# Minibinder mutations against a Bacillota acetylglutamate kinase

The target was acetylglutamate kinase from Bacillota.

Target sequence: MFRKLWEQHSTWTRAAIVSLVFDLPDQDVVINRLLRNPTDFKETFIPFFGVEDATEFEKLLTDHLVLAAQIIQATKAGDSEGAAQAEKMWYDNGNEIAAFLGRVNPYWSEAQWRLMMREHLDLVKAEATYMLTGQYDKSVSVYDTIEQQASMMADEMAYGLIRQFRI

Starting minibinder: RNKAITEFLEEMARKNGKDPNSPEFKKFVAQTLARDPKMQAIYIKFFGGLLGDTPANKEALKDLLKEIAQ

Folding the sequences together gives this model.
Amino acid sequence: MFRKLWEQHSTWTRAAIVSLVFDLPDQDVVINRLLRNPTDFKETFIPFFGVEDATEFEKLLTDHLVLAAQIIQATKAGDSEGAAQAEKMWYDNGNEIAAFLGRVNPYWSEAQWRLMMREHLDLVKAEATYMLTGQYDKSVSVYDTIEQQASMMADEMAYGLIRQFRI
Amino acid sequence: RNKAITEFLEEMARKNGKDPNSPEFKKFVAQTLARDPKMQAIYIKFFGGLLGDTPANKEALKDLLKEIAQ
């Protein structure tokens, strides 16, 4: 369940990065597919936390993806100030996601999720930077690490729900 | 201000051959309207960047961002 969601998150994030970096004609469709990922997480969370909290998580993940895209777009436009602002907001958003997870489940540590989210963002930033600077081999190599780290986050998420709800 | 944001996003969708009545577009507009002004500006820049830069688009975006900053 969560491994699929986090795998799709990582896969479509990379597809979106590639489409944005190269101004591909499929940007709109790829990004719309990626933006379904927060909704899929919301649907998964509803039975556990109710629609209000699940919608808040959807909102936080949507912001996460939009901020990532803005960093790339601003960087390509030569808008260094806008890129830096979006990046700061992006890392702050990662902390908000960790705070949310720590609030809704006693078996999810906010401190642990802050570290995992920080690592996730560092890796995705590296992937995007490699694409933007033509280091395509490094961009591909870091994706293996992104995928492995995403699987760890998925397992932590599932474990915490199993512990809270004895499923 | 919600009207200006909605009109901007609908105009951008039409100019780029996207259906402003699609469920995906309507959801994104609703999400944009629900955010605070700083995050609204980011959402609007995101959509504008996706659909390309024309001088008219840049001016409309600039005017909208100024209105939001108030």
């Amino acid at each position: 369940m969560f491994r699929k969601l986090w795998e799709q998150h990582s896969t479509w994030t990379r597809a979106a990065i590639v489409s944005l970096v190269f101004d591909l004609p499929d940007q709109d469709v790829v990004i719309n597919r990626l933006l379904r990922n927060p909704t899929d997480f919301k649907e998964t969370f509803i039975p556990f936390f109710g629609v209000e909290d699940a919608t808040e998580f959807e909102k936080l993940l949507t912001d996460h993806l939009v901020l990532a895209a803005q960093i790339i777009q601003a960087t390509k436009a030569g808008d260094s100030e806008g890129a830096a602002q979006a990046e700061k907001m992006w890392y702050d958003n990662g902390n908000e996601i960790a705070a949310f997870l720590g609030r809704v489940n006693p078996y999810w540590s906010e401190a642990q999720w802050r570290l995992m989210m920080r690592e996730h963002l560092d890796l995705v930033k590296a992937e995007a930077t490699y694409m933007l600077t033509g280091q395509y081999d490094k961009s591909v190599s870091v994706y293996d690490t992104i995928e492995q780290q995403a699987s760890m986050m998925a397992d932590e998420m599932a474990y915490g729900l199993i512990r809270q709800f004895r499923i | 201000r919600n009207k200006a944001i909605t009109e901007f996003l609908e105009e951008m969708a039409r100019k780029n051959g996207k259906d402003p009545n699609s469920p995906e577009f309507k959801k994104f507009v609703a999400q944009t309207l629900a955010r605070d002004p700083k995050m609204q500006a980011i959402y609007i820049k995101f959509f504008g960047g996706l659909l390309g830069d024309t001088p008219a688009n840049k001016e409309a975006l600039k005017d909208l961002l100024k209105e939001i900053a108030q």

All structures and binding effects described here came from computation, and none was measured.

## Step 1: lysine 45 to tyrosine, glycine 49 to histidine

Mutating binder lysine 45 to tyrosine and glycine 49 to histidine weakened predicted binding relative to the template, the best design so far. In the binder's third helix, Lys45 had rested against target Gln70, and Gly49 had grazed target Gln73. The variant had no reliable placement, and the two mutations' effects could not be separated.

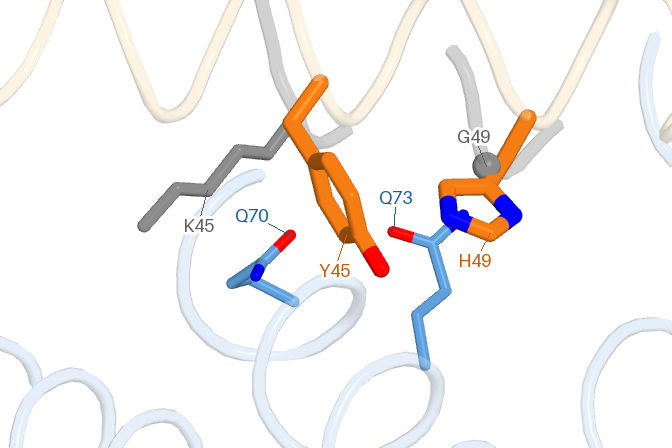
Binder Tyr45 and His49 near target Gln70 and Gln73, with old side chains gray, new ones orange and target residues blue. Only one of the repeated predictions is pictured each time, with dashes for its possible hydrogen bonds; the text counts only contacts that most of the models share.

## Step 2: lysine 45 to glutamate

With lysine 45 changed to glutamate, predicted binding was far weaker. A long, positive side chain against target Gln70 became a shorter, negative one, and no dependable complex emerged. Repulsion from nearby target Asp79 may have contributed.

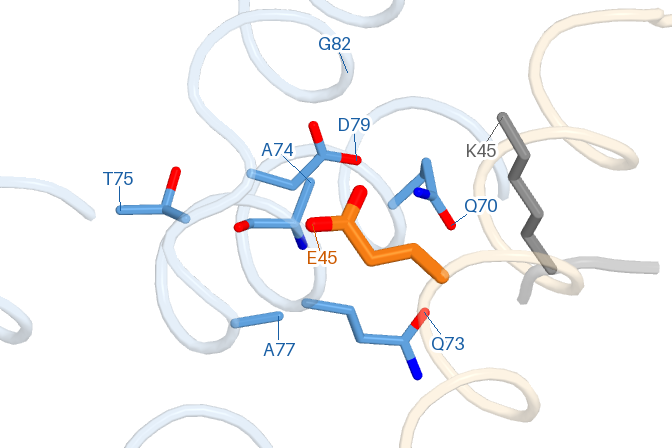
Lysine 45 to glutamate, overlaid on the template's pose near target Gln70, Gln73 and Asp79.

## Step 3: glycine 48 to valine

Glycine 48 to valine strengthened predicted binding, and this variant became the template. Neither residue touched the target consistently, and binder Leu50 lost its packing on target Ile31, so the contacts did not explain the gain. Replacing a flexible glycine may have steadied the third helix.

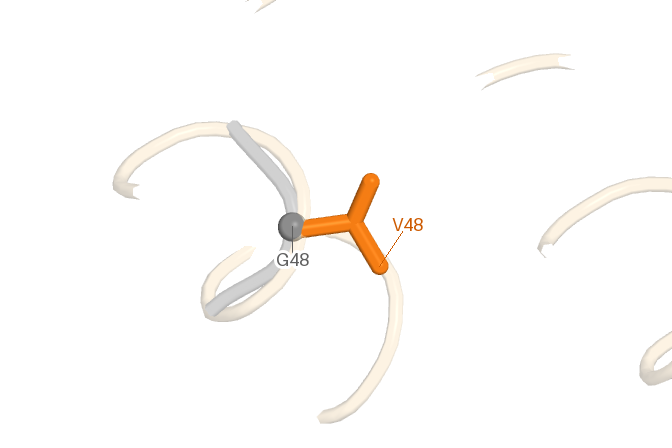
Glycine 48 to valine, with no target residue close enough to draw.

## Step 4: isoleucine 42 to glycine

Predicted binding weakened when isoleucine 42 became glycine. The isoleucine had nestled against target Leu67, Gln70 and Met89, whereas glycine only brushed Val66 and Gln70. Target Gln70 also lost its packing with binder Lys45 and its backbone hydrogen bond with binder Phe46. Removing the side chain probably left a hydrophobic patch uncovered.

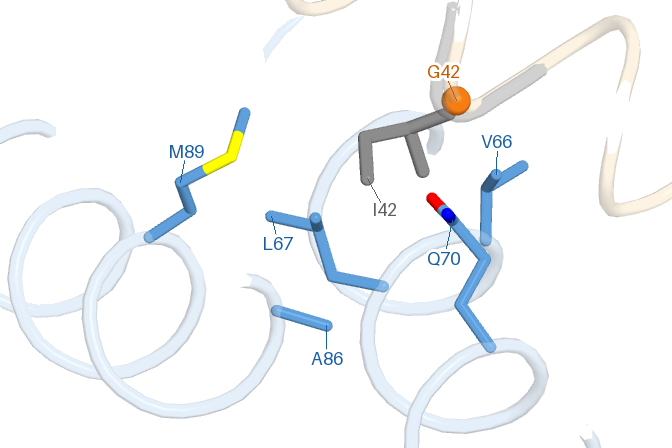
Isoleucine 42 to glycine, beside target Leu67, Gln70 and Met89.

## Step 5: arginine 35 to proline, phenylalanine 46 to leucine

Together, arginine 35 to proline and phenylalanine 46 to leucine made predicted binding much weaker. From its loop, Arg35 had formed a salt bridge with target Asp63; proline merely skimmed target Lys59. Leu46 kept the backbone hydrogen bonds and the packing on target Val66 and Ala69, and added packing on Gln73, but did not reach Ile31 or Leu35 as the ring had.

Binder Leu50 regained target Ile31, while binder Lys27 lost its salt bridge to target Glu58. Either mutation could have driven the decline.

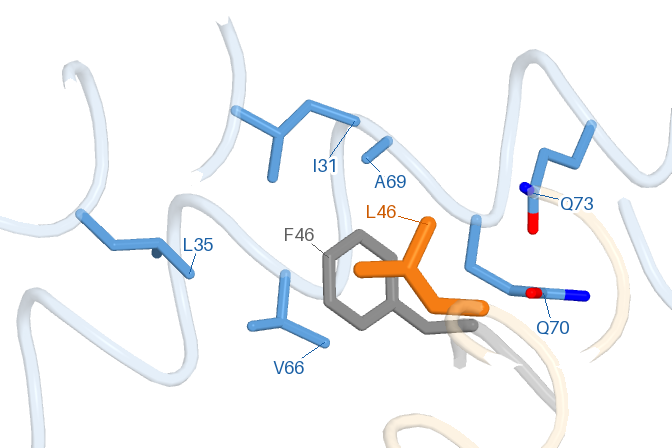
Phenylalanine 46 to leucine, among target Ile31, Leu35, Val66 and Ala69.

## Step 6: glycine 49 to arginine

Glycine 49 to arginine left predicted binding about the same, and the template was kept. On the target, arginine hydrogen-bonded to Gln70, lay against Gln73 and formed a salt bridge with Asp79. Binder Asp53 also reached target Ala77. However, target Gln70 lost its packing with binder Lys45 and its backbone hydrogen bond with binder Phe46, which may have offset the gains.

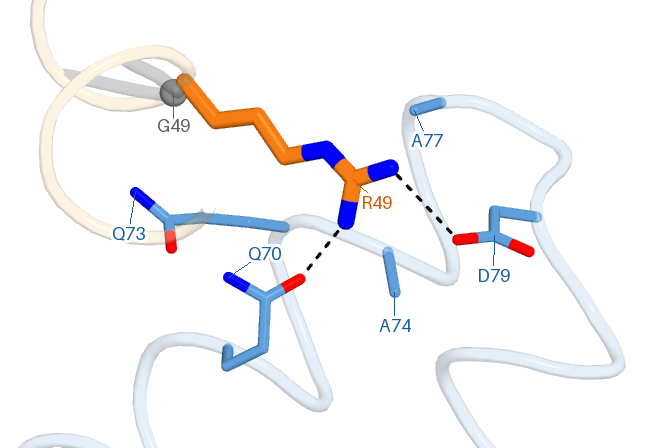
Glycine 49 to arginine, near target Gln70, Gln73 and Asp79.

## Step 7: lysine 38 to valine

Replacing lysine 38 with valine gave far weaker predicted binding. The lysine had leaned on target Met89, and the variant could not be placed with confidence. Valine, short and branched near the backbone, may have lacked the reach or suited the helix poorly.

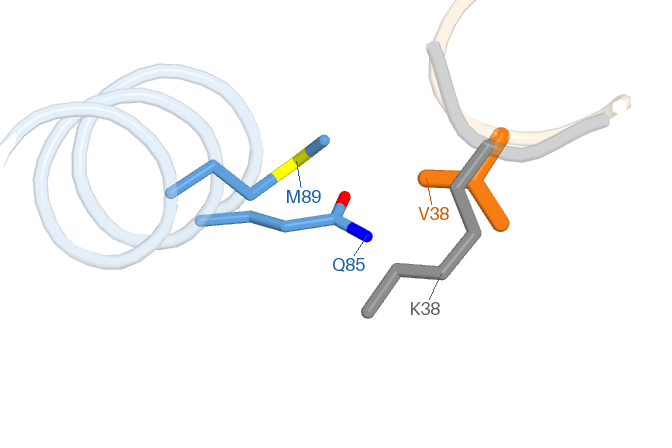
Lysine 38 to valine, overlaid on the template's pose beside target Gln85 and Met89.

## Step 8: lysine 38 to leucine, methionine 39 to glutamate

Predicted binding was weaker with lysine 38 changed to leucine and methionine 39 to glutamate. Leucine preserved the contact with target Met89. Glutamate gave up methionine's packing on target Asp63 and Leu67 and put a negative charge beside that aspartate, against which binder Arg35 also stopped packing. Repulsion was a plausible cause, although neither mutation was tried alone.

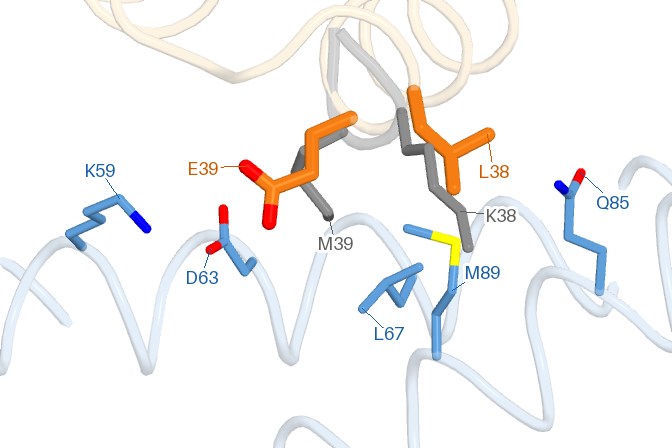
Lysine 38 to leucine and methionine 39 to glutamate, near target Asp63, Leu67 and Met89.

## Step 9: arginine 35 to glutamate, methionine 39 to tyrosine

The pairing of arginine 35 to glutamate and methionine 39 to tyrosine sharply weakened predicted binding. No trustworthy pose remained. The salt-bridge partner of target Asp63 had turned acidic, and a rigid ring had replaced the flexible chain on target Leu67; either might have disrupted this patch.

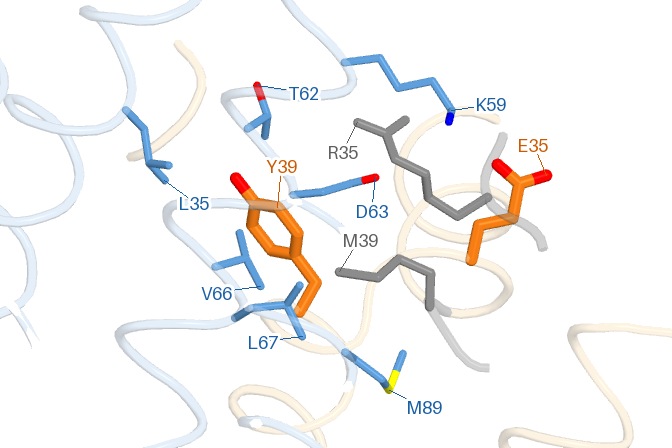
Arginine 35 to glutamate and methionine 39 to tyrosine, overlaid on the template's pose near target Lys59, Asp63 and Leu67.

## Step 10: glutamate 59 to arginine, aspartate 63 to alanine

Changing binder glutamate 59 to arginine and binder aspartate 63 to alanine produced stronger predicted binding, and both were carried into the template. These fourth-helix positions made no lasting target contact before or after. Binder Tyr43 stopped packing on target Asp63 but kept its hydrogen bond, and binder Leu50 no longer packed on target Gln27.

The contacts offered no explanation. A more positive binder may have suited this acidic target, or the helix may have become more stable.

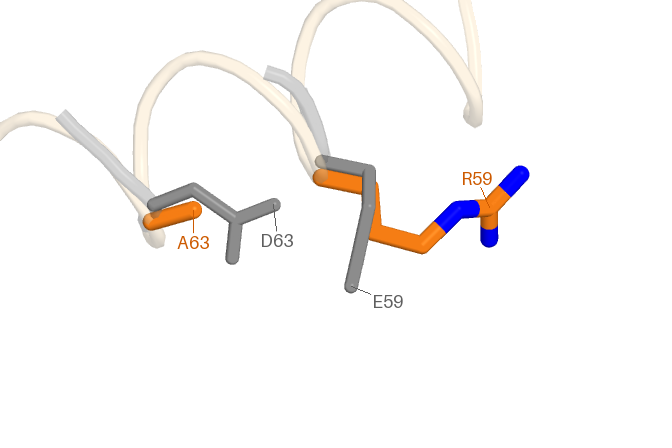
Binder glutamate 59 to arginine and aspartate 63 to alanine, with no target residue near enough to show.

## Step 11: phenylalanine 46 to arginine

Phenylalanine 46 to arginine left predicted binding far weaker. The ring had sat against target Ile31, Val66 and Ala69, and without it the binder's placement was uncertain. That nonpolar surface probably offered a charged group little compensation for leaving water.

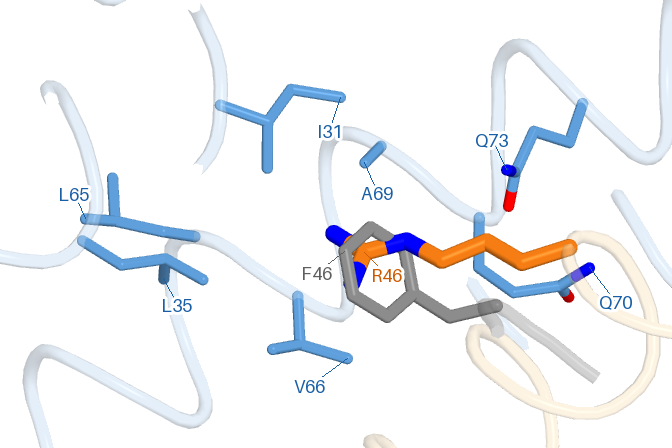
Phenylalanine 46 to arginine, overlaid on the template's pose among target Ile31, Val66 and Ala69.

## Step 12: tyrosine 43 to isoleucine, leucine 50 to arginine

Much weaker predicted binding followed tyrosine 43 to isoleucine combined with leucine 50 to arginine. Tyr43 had covered target Thr62 and Val66 and hydrogen-bonded to target Asp63, a bond isoleucine's side chain could not make. Leu50 had only lightly touched target Leu20, Gln27, Ile31 and Gln73. The tyrosine seemed the greater loss, but the variant lacked a credible pose and neither mutation was isolated.

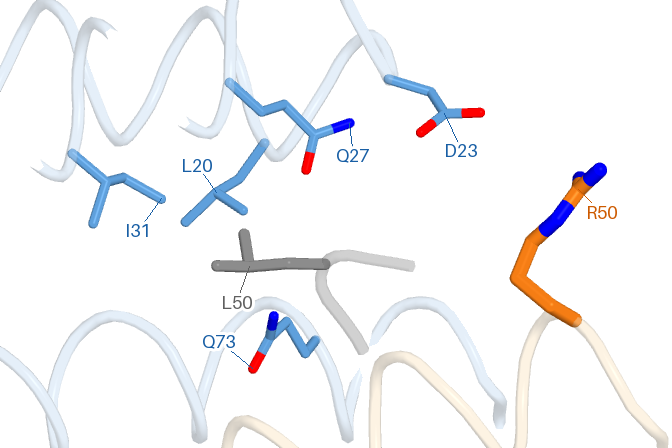
Leucine 50 to arginine, overlaid on the template's pose near target Leu20, Gln27 and Ile31.

## Step 13: lysine 45 to serine

Lysine 45 to serine weakened predicted binding. Serine made only glancing contact with target Gln70 and Gln73, and new packing between binder Met39 and target Met89 did not compensate. Lysine's length, its charge or both appeared to matter.

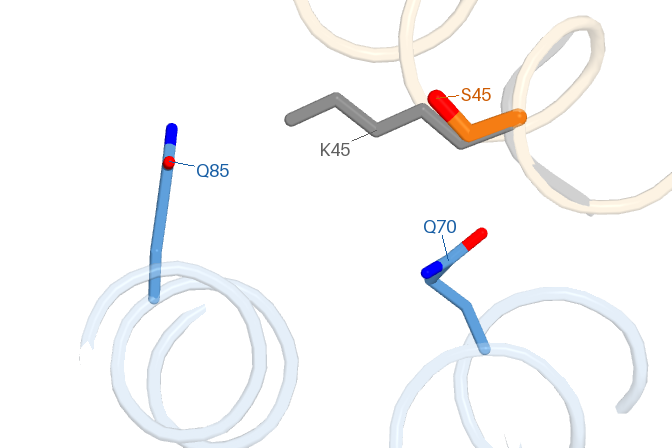
Lysine 45 to serine, near target Gln70 and Gln85.

## Step 14: phenylalanine 46 to tyrosine

When phenylalanine 46 became tyrosine, predicted binding was far weaker. One added hydroxyl left the complex without a reliable arrangement. The site formed by target Ile31, Val66 and Ala69 probably lacked room or a partner for a polar group, consistent with the arginine result.

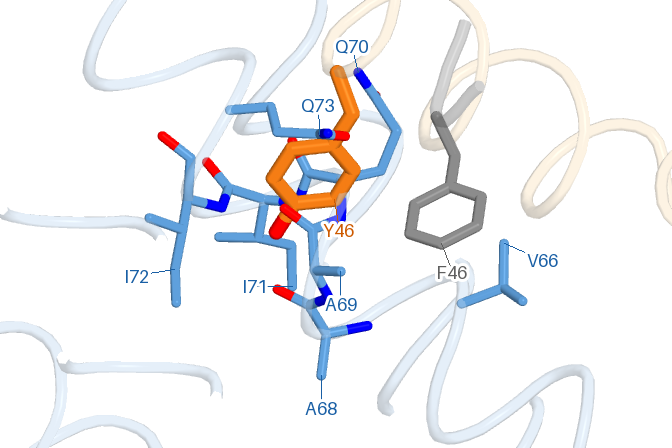
Phenylalanine 46 to tyrosine, overlaid on the template's pose beside target Val66, Ala69 and Gln73.

## Step 15: arginine 35 to asparagine, methionine 39 to leucine

Arginine 35 to asparagine with methionine 39 to leucine greatly weakened predicted binding. The binder found no dependable position. Neutral asparagine could not replace the salt bridge to target Asp63, and branched leucine may have fitted target Leu67 differently. Every variant lacking Arg35 had fared much worse, suggesting the bridge mattered, though each carried a second mutation.

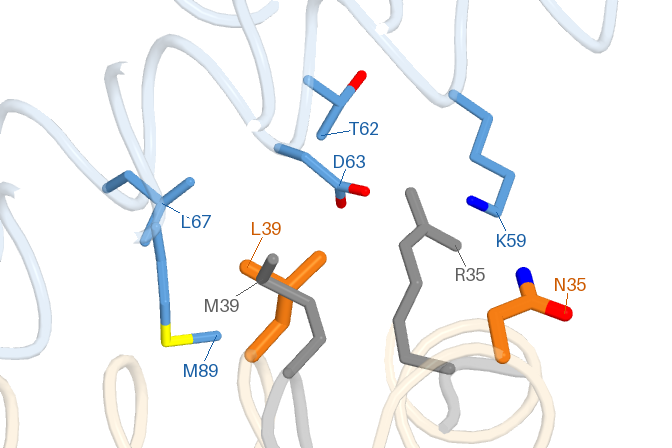
Arginine 35 to asparagine and methionine 39 to leucine, overlaid on the template's pose near target Asp63 and Leu67.

## Step 16: tyrosine 43 to phenylalanine

Predicted binding became far weaker with tyrosine 43 mutated to phenylalanine. The ring that had covered target Thr62 and Val66 remained, yet the pose was no longer convincing. Since only the hydroxyl was removed, its hydrogen bond to target Asp63 was probably an anchor, one that isoleucine had also lacked.

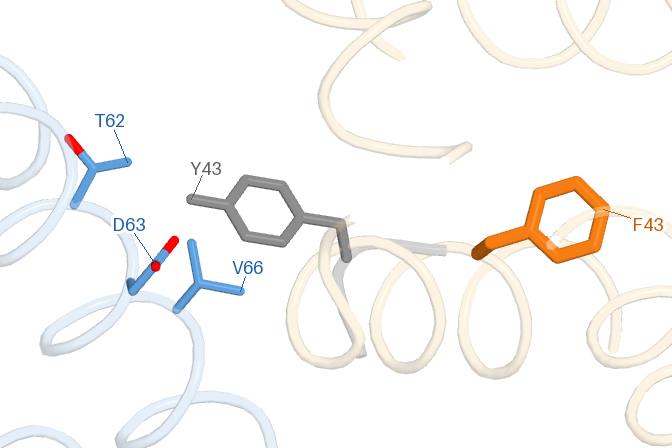
Tyrosine 43 to phenylalanine, overlaid on the template's pose beside target Thr62, Asp63 and Val66.

## Step 17: methionine 39 to lysine, isoleucine 42 to glycine

Combining methionine 39 to lysine with isoleucine 42 to glycine resulted in much weaker predicted binding. Both hydrophobic side chains on target Leu67 were gone, and no clear binding mode survived. Gly42 alone had cost less in an earlier template, hinting that lysine added harm despite the nearby negative charge of target Asp63.

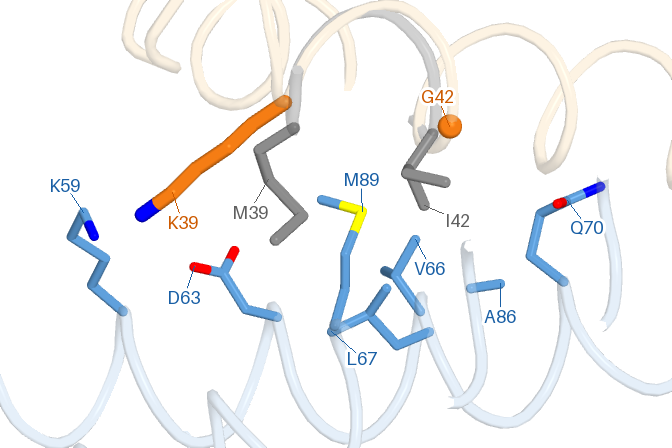
Methionine 39 to lysine and isoleucine 42 to glycine, overlaid on the template's pose near target Asp63, Leu67 and Met89.

## Step 18: lysine 45 to threonine

For lysine 45 to threonine, predicted binding was weaker. Threonine still packed on target Gln70, binder Lys38 and Met39 both engaged target Met89, and binder Leu50 reached target Gln27. The contacts thus did not account for the decline. Every replacement at position 45 had removed a positive charge and a good helix former, either of which may have mattered.

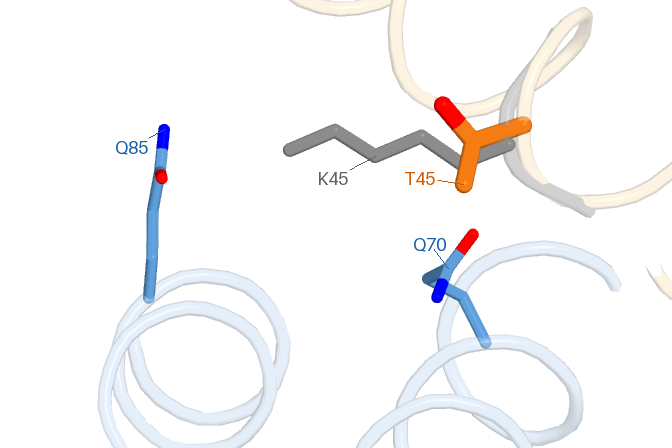
Lysine 45 to threonine, near target Gln70 and Gln85.

## The final design and what the target wanted

The best design combined glycine 48 to valine, glutamate 59 to arginine and aspartate 63 to alanine. Its interface was confidently modelled, and its predicted binding was far stronger than at the start.

Final minibinder: RNKAITEFLEEMARKNGKDPNSPEFKKFVAQTLARDPKMQAIYIKFFVGLLGDTPANKRALKALLKEIAQ

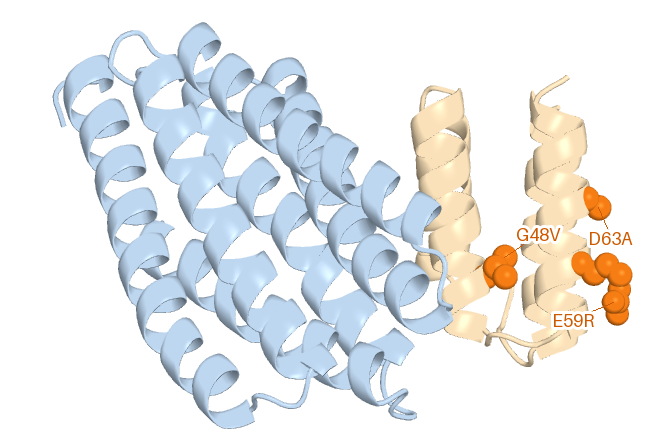
The final complex, with the target pale blue, the binder pale orange and side chains differing from the start as orange spheres.

The predictions favored an interface carried by the binder's third helix and the loop before it. Position 46 needed a nonpolar ring, phenylalanine, against target Ile31, Val66 and Ala69, while position 43 needed tyrosine's hydroxyl for target Asp63. Hydrophobic bulk at 42 covered target Leu67 and Met89, and lysine was preferred at 45 and, over valine, at 38. Binder Arg35 on target Asp63 and binder Met39 on target Leu67 also looked worth keeping, though both were changed only in paired mutations. The salt bridges from binder Lys18 and Lys27 to target Asp28 and Glu58, respectively, were never tested directly.

The predictions argued against polar groups at 46, glycine at 42, short or acidic residues at 45 and negative charge near target Asp63. Extra polar contacts from position 49 brought no net benefit. The gains came from positions without steady target contact, so the predictions favored preserving the binding face and adjusting the scaffold around it.